# Nanobody mutations against an Armatimonadota phosphoesterase

The target was a phosphoesterase from an Armatimonadota bacterium, possibly a single domain of a larger protein. Its site consisted mostly of loops, flanked by helix and strand residues.

Target sequence: MKIGIMADSHDNLPKIRAAMELFAREGVGLILHAGDFVAPFAVRAMHGAPCRVLAVFGNNDGERVGLAKAFEAIGEVHPRIATAEVDGKRIGMVHQDELVAPIAAGNAFDLLVYGHTHRLDIRREGQTLIINPGEVGGWLTAKCTLVTLDTEQMEPKVWEV

Starting nanobody (VHH): QVQLQESGGGLVQAGGSLRLSCAASGTIVSTNWSGWYRQAPGKEREFVATINRADYAKYADSVKGRFTISRDNAKNTVYLQMNSLKPEDTAVYYCAVTTYGRSIRQYWGQGTQVTVSS

Modelled complex:
């Protein structure tokens, strides 16, 4: 199954919509959002999602009640960590980069997703594939990136939108 | 064991209509995300439509206003009503269902051929 991975969309509605269109085109069955939406109207831009969205809050997500309510139609958002199992692969997701090393050391996940730094990062730590998809917002790097992952081969692909 | 069976494909003249059906077994479509995709010869598979458990639907721009995705929970079946068909709609149409239980899995049907003649 393909999964879509995004983070740090920071209210960039056109790029959020472009992400939803790309994930639909690619046949994605789960979307992971590693946080920093920021406003509830940015989640409403994801109501065009082709599949369920699993998310965590980021450090800039202050309207958490409004965000959680906006997520009810399309998925769920978690305070600190989200987990899933896709085709036997164990997935963890956090926002904060400082949590990545200790979680990866625990070897609890096949995939660990994070955000916050706005920097694309794809690497392996032992058996764990670590992905930061970069930022959808583009405000810090001028590049709007997403990742799709084929969970059967655990092979990521980076997309610029 | 989840199985999806598409039906309702065939040959139709441009401007005509077809209704595709996707009968599901081994899962309940009312609690899942269901969709239709298509693949024309020599092209990549492309998104057509999805419907979530709250009946929110999303469509590809190329089919908006012409196609309608729907669900009959009593029959455990997903439909694609295709109106105002064009030759460029010619493809194999696939049903997909994603289940979000303890393990998340995506299932595909074997496809049904739709051919639109000019």
């Amino acid at each position: 199954m393909k999964i879509g991975i995004m983070a740090d969309s920071h209210d960039n509605l056109p790029k959020i919509r472009a992400a939803m269109e790309l994930f639909a085109r690619e046949g994605v069955g789960l979307i992971l959002h590693a946080g920093d939406f920021v406003a509830p109207f940015a989640v409403r831009a994801m109501h065009g999602a082709p599949c369920r969205v699993l998310a965590v809050f980021g450090n800039n997500d202050g309207e958490r009640v409004g965000l959680a309510k906006a997520f009810e139609a399309i998925g769920e958002v978690h305070p600190r960590i989200a987990t899933a199992e896709v085709d036997g692969k164990r997935i963890g997701m956090v926002h904060q980069d400082e949590l990545v090393a200790p979680i990866a050391a625990g070897n609890a996940f096949d995939l660990l997703v994070y955000g916050h730094t706005h920097r694309l990062d794809i690497r392996r730590e032992g058996q764990t594939l670590i992905i930061n998809p970069g930022e959808v917002g583009g405000w810090l790097t001028a590049k709007c990136t997403l990742v799709t992952l084929d969970t059967e081969q655990m092979e990521p692909k980076v997309w610029e939108v | 064991q989840v199985q999806l069976q598409e039906s309702g494909g065939g040959l139709v003249q441009a401007g005509g209509s077809l209704r595709l059906s996707c009968a599901a077994s081994g899962t309940i479509v009312s609690t899942n995300w269901s969709g239709w995709y298509r693949q024309a010869p020599g092209k990549e598979r492309e998104f057509v439509a999805t419907i979530n458990r709250a009946d929110y639907a999303k469509y590809a721009d190329s089919v908006k206003g012409r196609f309608t995705i729907s669900r009959d929970n009593a029959k455990n079946t997903v439909y694609l009503q295709m109106n105002s068909l064009k030759p460029e709609d010619t493809a194999v149409y696939y049903c997909a269902v994603t289940t979000y239980g303890r393990s998340i899995r995506q299932y595909w049907g074997q496809g049904t051929q739709v051919t639109v003649s000019s």

All structures and binding effects were computed, not measured. Numbering is sequential along each chain and follows no antibody scheme. Each candidate was compared with the baseline, meaning the best design up to that point.

## Y100L

In silico, the affinity of the Y100L candidate fell far below the baseline. In CDR3, Tyr100 had rested against target Arg52 and hydrogen-bonded to the backbone of Gly29 and Arg52. Leucine has neither a ring nor a hydroxyl, and no reliable pose emerged, suggesting that hydrophobic bulk alone was not enough here.

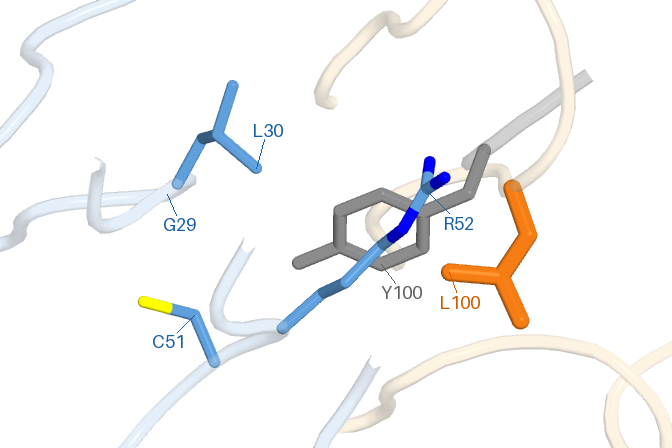
Y100L beside target Gly29, Leu30, Cys51 and Arg52, with the old side chain gray, the new one orange and target residues blue. These views use one predicted model apiece and draw its polar contacts as dashes; some don't hold up in repeat predictions, and the text doesn't count them.

## S103Y + I104Y

The predicted binding outlook for S103Y + I104Y was strongly negative. In CDR3, Ser103 had only grazed the target, whereas Ile104 had nestled against target Met1, Leu30 and Val86 and formed backbone-to-backbone hydrogen bonds with Glu85 and Asp87. The candidate could not be placed with confidence. A tyrosine at 104 may have crowded this hydrophobic patch, though neither mutation was tested alone.

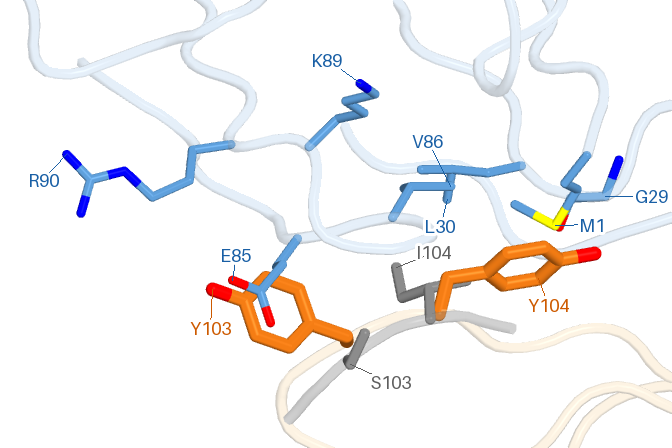
S103Y + I104Y laid onto the baseline pose, near target Met1, Leu30, Glu85 and Val86.

## Y100T

With Y100T, the nanobody was predicted to bind much worse. Thr100 hardly reached target Arg52 and lost the tyrosine's hydrogen bonds. New bonds from binder Thr50 and the Gly101 backbone did not compensate. Together with Y100L, this suggested that the position needed both reach and a polar tip: threonine keeps a hydroxyl but holds it close to the main chain.

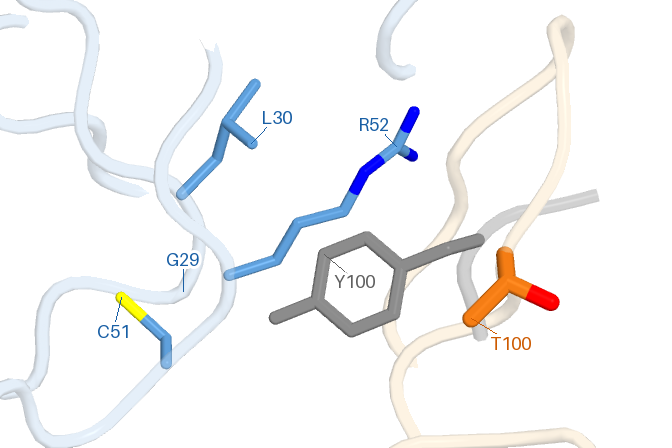
Y100T with target Gly29, Leu30, Cys51 and Arg52.

## S103D + Q106R

Relative to the baseline, S103D + Q106R raised the predicted affinity, and both mutations were carried forward. Like the glutamine before it, Arg106 in CDR3 lay against target Met1, but it also hydrogen-bonded to the backbone of Gly27 and Val28. Arginine's long, donor-rich side chain suits exposed loop carbonyls.

Asp103 bonded to the backbone of target Asp87 and Gly88, although it sat near the like-charged Glu85. Elsewhere, binder Asn52 lost its hydrogen bond to target Ala73. The gain could not be assigned to either mutation alone.

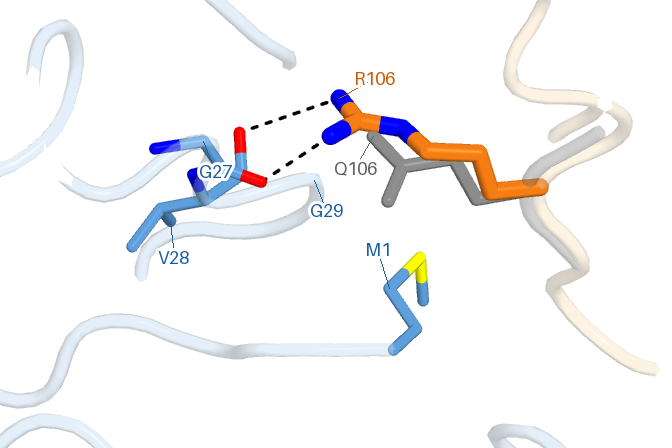
Q106R with target Met1, Gly27, Val28 and Gly29.

## W33Y + D103V + R105Y + R106Q

Carrying W33Y + D103V + R105Y + R106Q, the modelled complex appeared less stable than the baseline. In CDR1, Tyr33 kept the tryptophan's contacts with target Pro50, Cys51 and Arg52 but not Ala49 or Ile74. In CDR3, Val103 and Gln106 lacked their predecessors' hydrogen bonds to the target backbone, and Tyr105 let go of target Asp87. The lost polar contacts were a plausible cause.

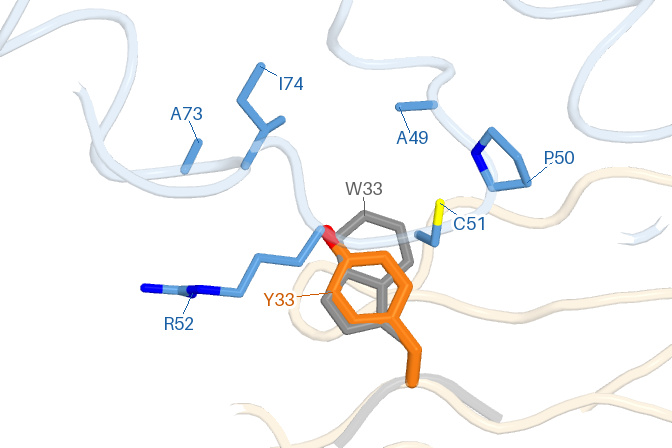
W33Y with target Ala49, Pro50, Cys51, Arg52 and Ile74.

## T50K + N52S + R53K + Y100L

Computed affinity dropped sharply with T50K + N52S + R53K + Y100L, and no dependable pose was found. In CDR2, Thr50 and Asn52 had touched the target only lightly, and replacing Arg53 with lysine retained a positive charge where one had faced target Arg52. Y100L had been very damaging on its own, so little could be learned about the CDR2 mutations.

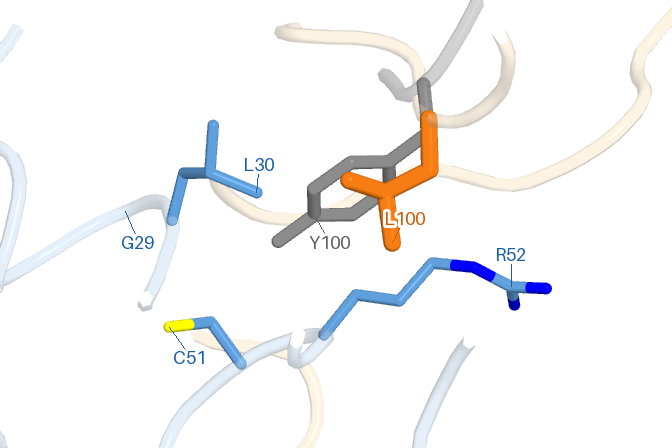
Y100L near target Gly29, Leu30, Cys51 and Arg52.

## T98Y + R106G

For T98Y + R106G, the computed binding outlook was very poor, with the pose left uncertain. Thr98 in CDR3 had just brushed target Met1 and Gly29, and tyrosine added considerable bulk there. Glycine removed the side chain that had bonded to target Gly27 and Val28. Either change could have unsettled the loop.

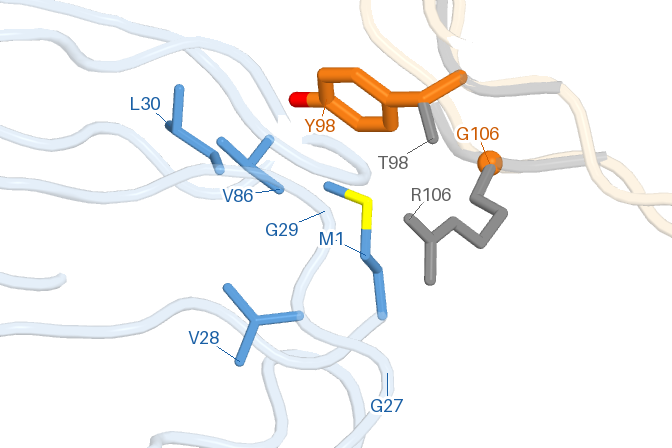
T98Y + R106G laid onto the baseline pose, near target Met1, Gly27, Val28 and Gly29.

## A57T

Once A57T was made, the nanobody was expected to bind better, and this became the baseline. Neither alanine nor threonine at this CDR2 position touched the target consistently. However, binder Asn52 regained its hydrogen bond to the target Ala73 backbone, and Tyr56 settled against the same residue. The β-branched threonine may have helped indirectly by steadying CDR2.

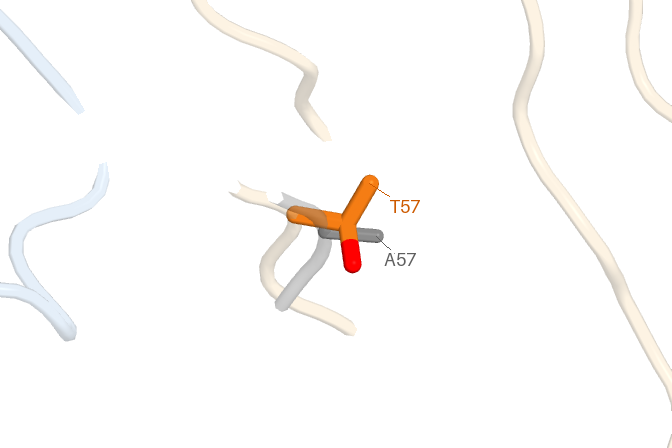
A57T, with no target residue close enough to be drawn.

## Y56N + T98Y

Against the baseline, Y56N + T98Y greatly lowered the predicted affinity. The ring of Tyr56 in CDR2 had covered target His47, Ala73 and Ile74, and the smaller asparagine only skimmed the first two. Tyr98 reached target Gly29, but binder Arg106 lost its bond to Val28. Both the loss of aromatic packing and crowding in CDR3 may have contributed.

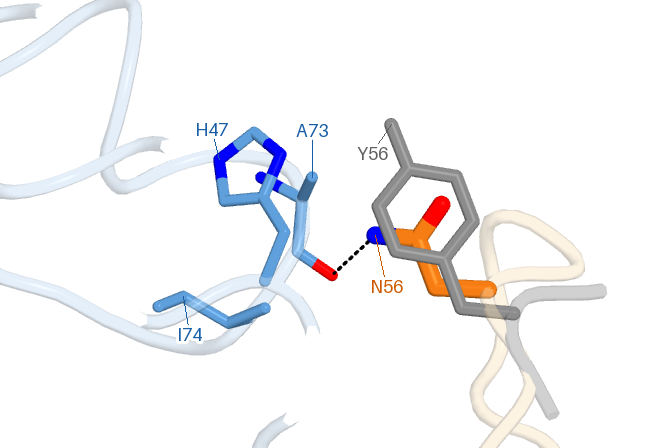
Y56N with target His47, Ala73 and Ile74.

## N32D + W33Y + K58S + D103R

With N32D + W33Y + K58S + D103R, the modelled complex looked more stable, and all four mutations entered the baseline. In CDR1, Asp32 formed a salt bridge with target Arg52, where asparagine had made no lasting contact. Arg103 replaced the repulsion from target Glu85 with a salt bridge, while giving up the aspartate's hydrogen bonds.

Ser58 in CDR2 traded the lysine's salt bridge with target Glu21 for a hydrogen bond to the Gly48 backbone. Tyr33 stayed on target Pro50, Cys51 and Arg52, and binder Phe47 and Thr50 gained contacts with Pro50. Better charge matching was a likely explanation, though no mutation was isolated.

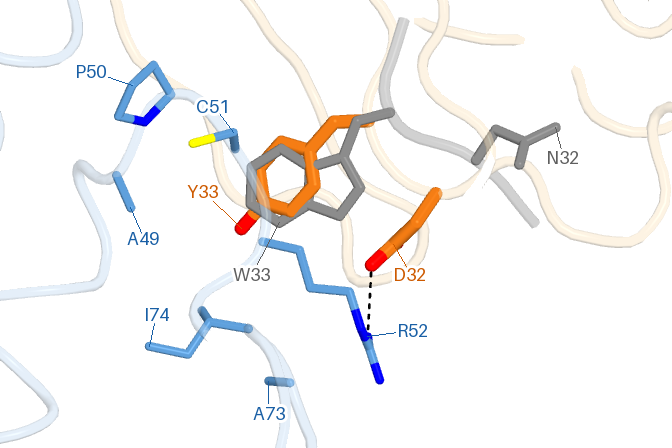
W33Y and N32D with target Pro50, Cys51, Arg52 and Ile74.

## R102K

In silico, the affinity of the R102K candidate was on par with the baseline, so Arg102 stayed. Both side chains at this CDR3 position made only glancing contact with target Glu85. The swap preserved the charge at the edge of the interface, which probably explained its lack of effect.

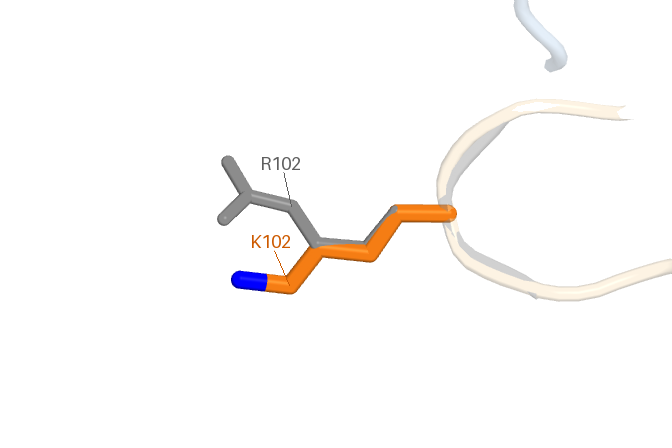
R102K, with no target residue near enough to appear.

## Y56N + Y100V + R102K + R106Y

The modelled outlook for Y56N + Y100V + R102K + R106Y was heavily unfavorable, and no credible pose was obtained. The candidate removed the Tyr56 ring from target His47, Ala73 and Ile74, along with the Tyr100 and Arg106 side chains that had bonded to the target's Gly27–Gly29 loop. R102K had been neutral alone, so the other mutations were the likelier causes.

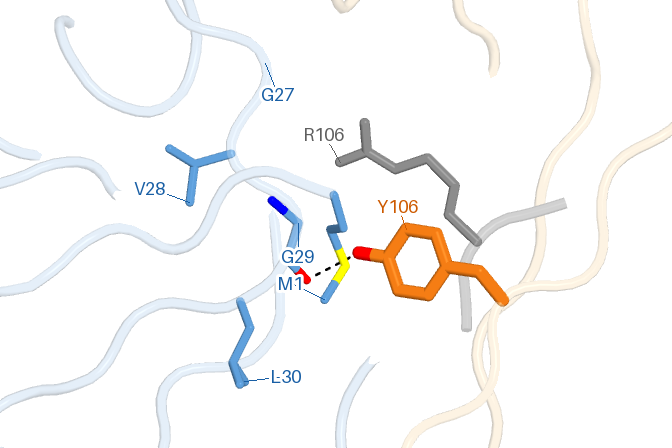
R106Y with target Met1, Gly27, Val28, Gly29 and Leu30.

## Y56L + R106Y

Given Y56L + R106Y, the nanobody was predicted to bind far more weakly. Leu56 still met target His47 and Ala73 but no longer Ile74. Tyr106 lay against target Met1 and Gly29 without the arginine's bonds to Gly27 and Val28. Binder Tyr100, though unchanged, lost its hydrogen bonds and its contact with target Leu30, so the disruption extended beyond the mutated positions.

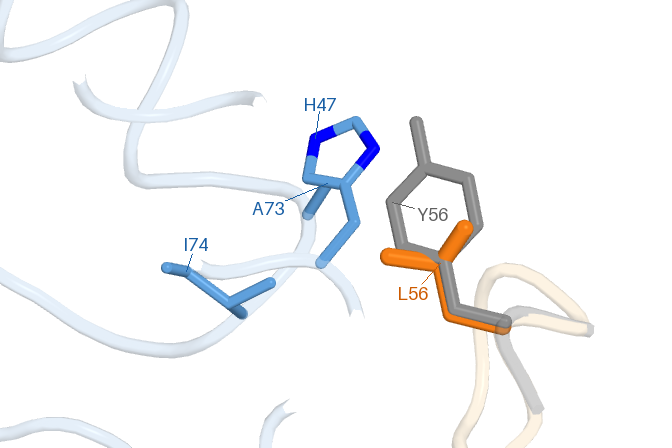
Y56L with target His47, Ala73 and Ile74.

## S58T + R106Y

Compared with the baseline, S58T + R106Y cut the computed affinity steeply. Thr58 kept the bond to target Gly48 and added contacts with Ala49 and Pro50. Tyr106 hydrogen-bonded to the target Gly29 backbone, while binder Tyr100 again lost its bonds to Gly29 and Arg52. Because this recurred with a different partner mutation, a ring at 106 probably displaced Tyr100.

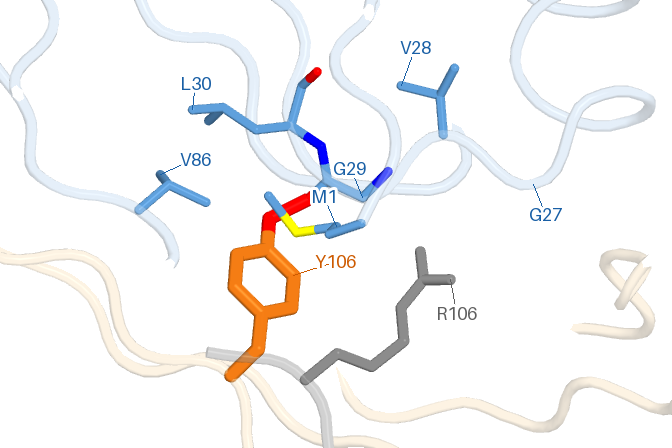
R106Y with target Met1, Gly27, Val28, Gly29, Leu30 and Val86.

## Y33R + S58F + R103V + R106Q

Bearing Y33R + S58F + R103V + R106Q, the predicted complex appeared much less stable. Arg33 left target Pro50 and the like-charged Arg52, bonding to the Gly27 backbone instead. Phe58 exchanged the bond to target Gly48 for packing on Ala24 and Pro50. Val103 lost the Glu85 salt bridge, and Gln106 lost the bonds to Gly27 and Val28. Binder Phe47 and Thr50 also lost contacts with Pro50, suggesting a broadly disturbed fit.

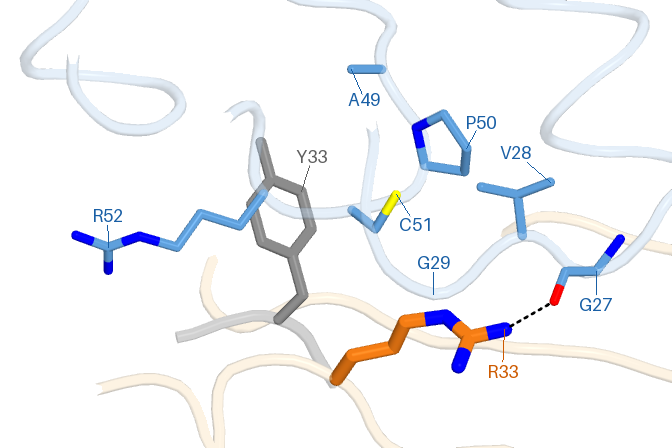
Y33R with target Gly27, Gly29, Pro50, Cys51 and Arg52.

## The resulting design

The best design was the N32D + W33Y + K58S + D103R candidate, which differed from the start by N32D + W33Y + A57T + K58S + S103R + Q106R. It was predicted to bind far better than the starting nanobody, with a confidently modelled interface.

Final sequence: QVQLQESGGGLVQAGGSLRLSCAASGTIVSTDYSGWYRQAPGKEREFVATINRADYTSYADSVKGRFTISRDNAKNTVYLQMNSLKPEDTAVYYCAVTTYGRRIRRYWGQGTQVTVSS

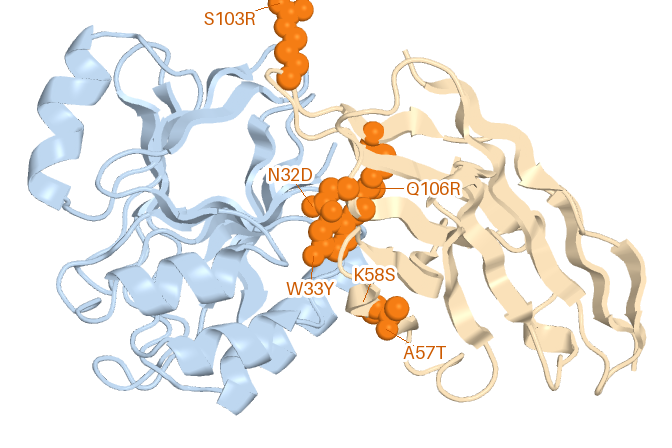
The final complex, with the target pale blue, the nanobody pale orange and side chains that differ from the start as orange spheres.

## What the predictions favored

The predictions favored side chains that hydrogen-bonded to the target's loop backbone. The clearest case was binder Tyr100, spanning target Gly29 and Arg52. Arg106 served target Gly27 and Val28 in a similar way, and the small polar Thr50, Asn52 and Ser58 bonded to target Pro50, Ala73 and Gly48, respectively.

Packing came from an aromatic residue at binder position 33 over target Pro50–Arg52, Tyr56 over His47, Ala73 and Ile74, and the aliphatic Ile104 against Leu30 and Val86. The best design also matched charges, with an acid at 32 facing target Arg52 and a base at 103 facing Glu85. Threonine was preferred over alanine at 57, and position 102 accepted arginine or lysine.

The main mutations to avoid were leucine or threonine at 100. Tyrosine at 98, 104 or 106, smaller residues at 56 or 106, and arginine at 33 also accompanied predicted losses, although each was tested only in combination.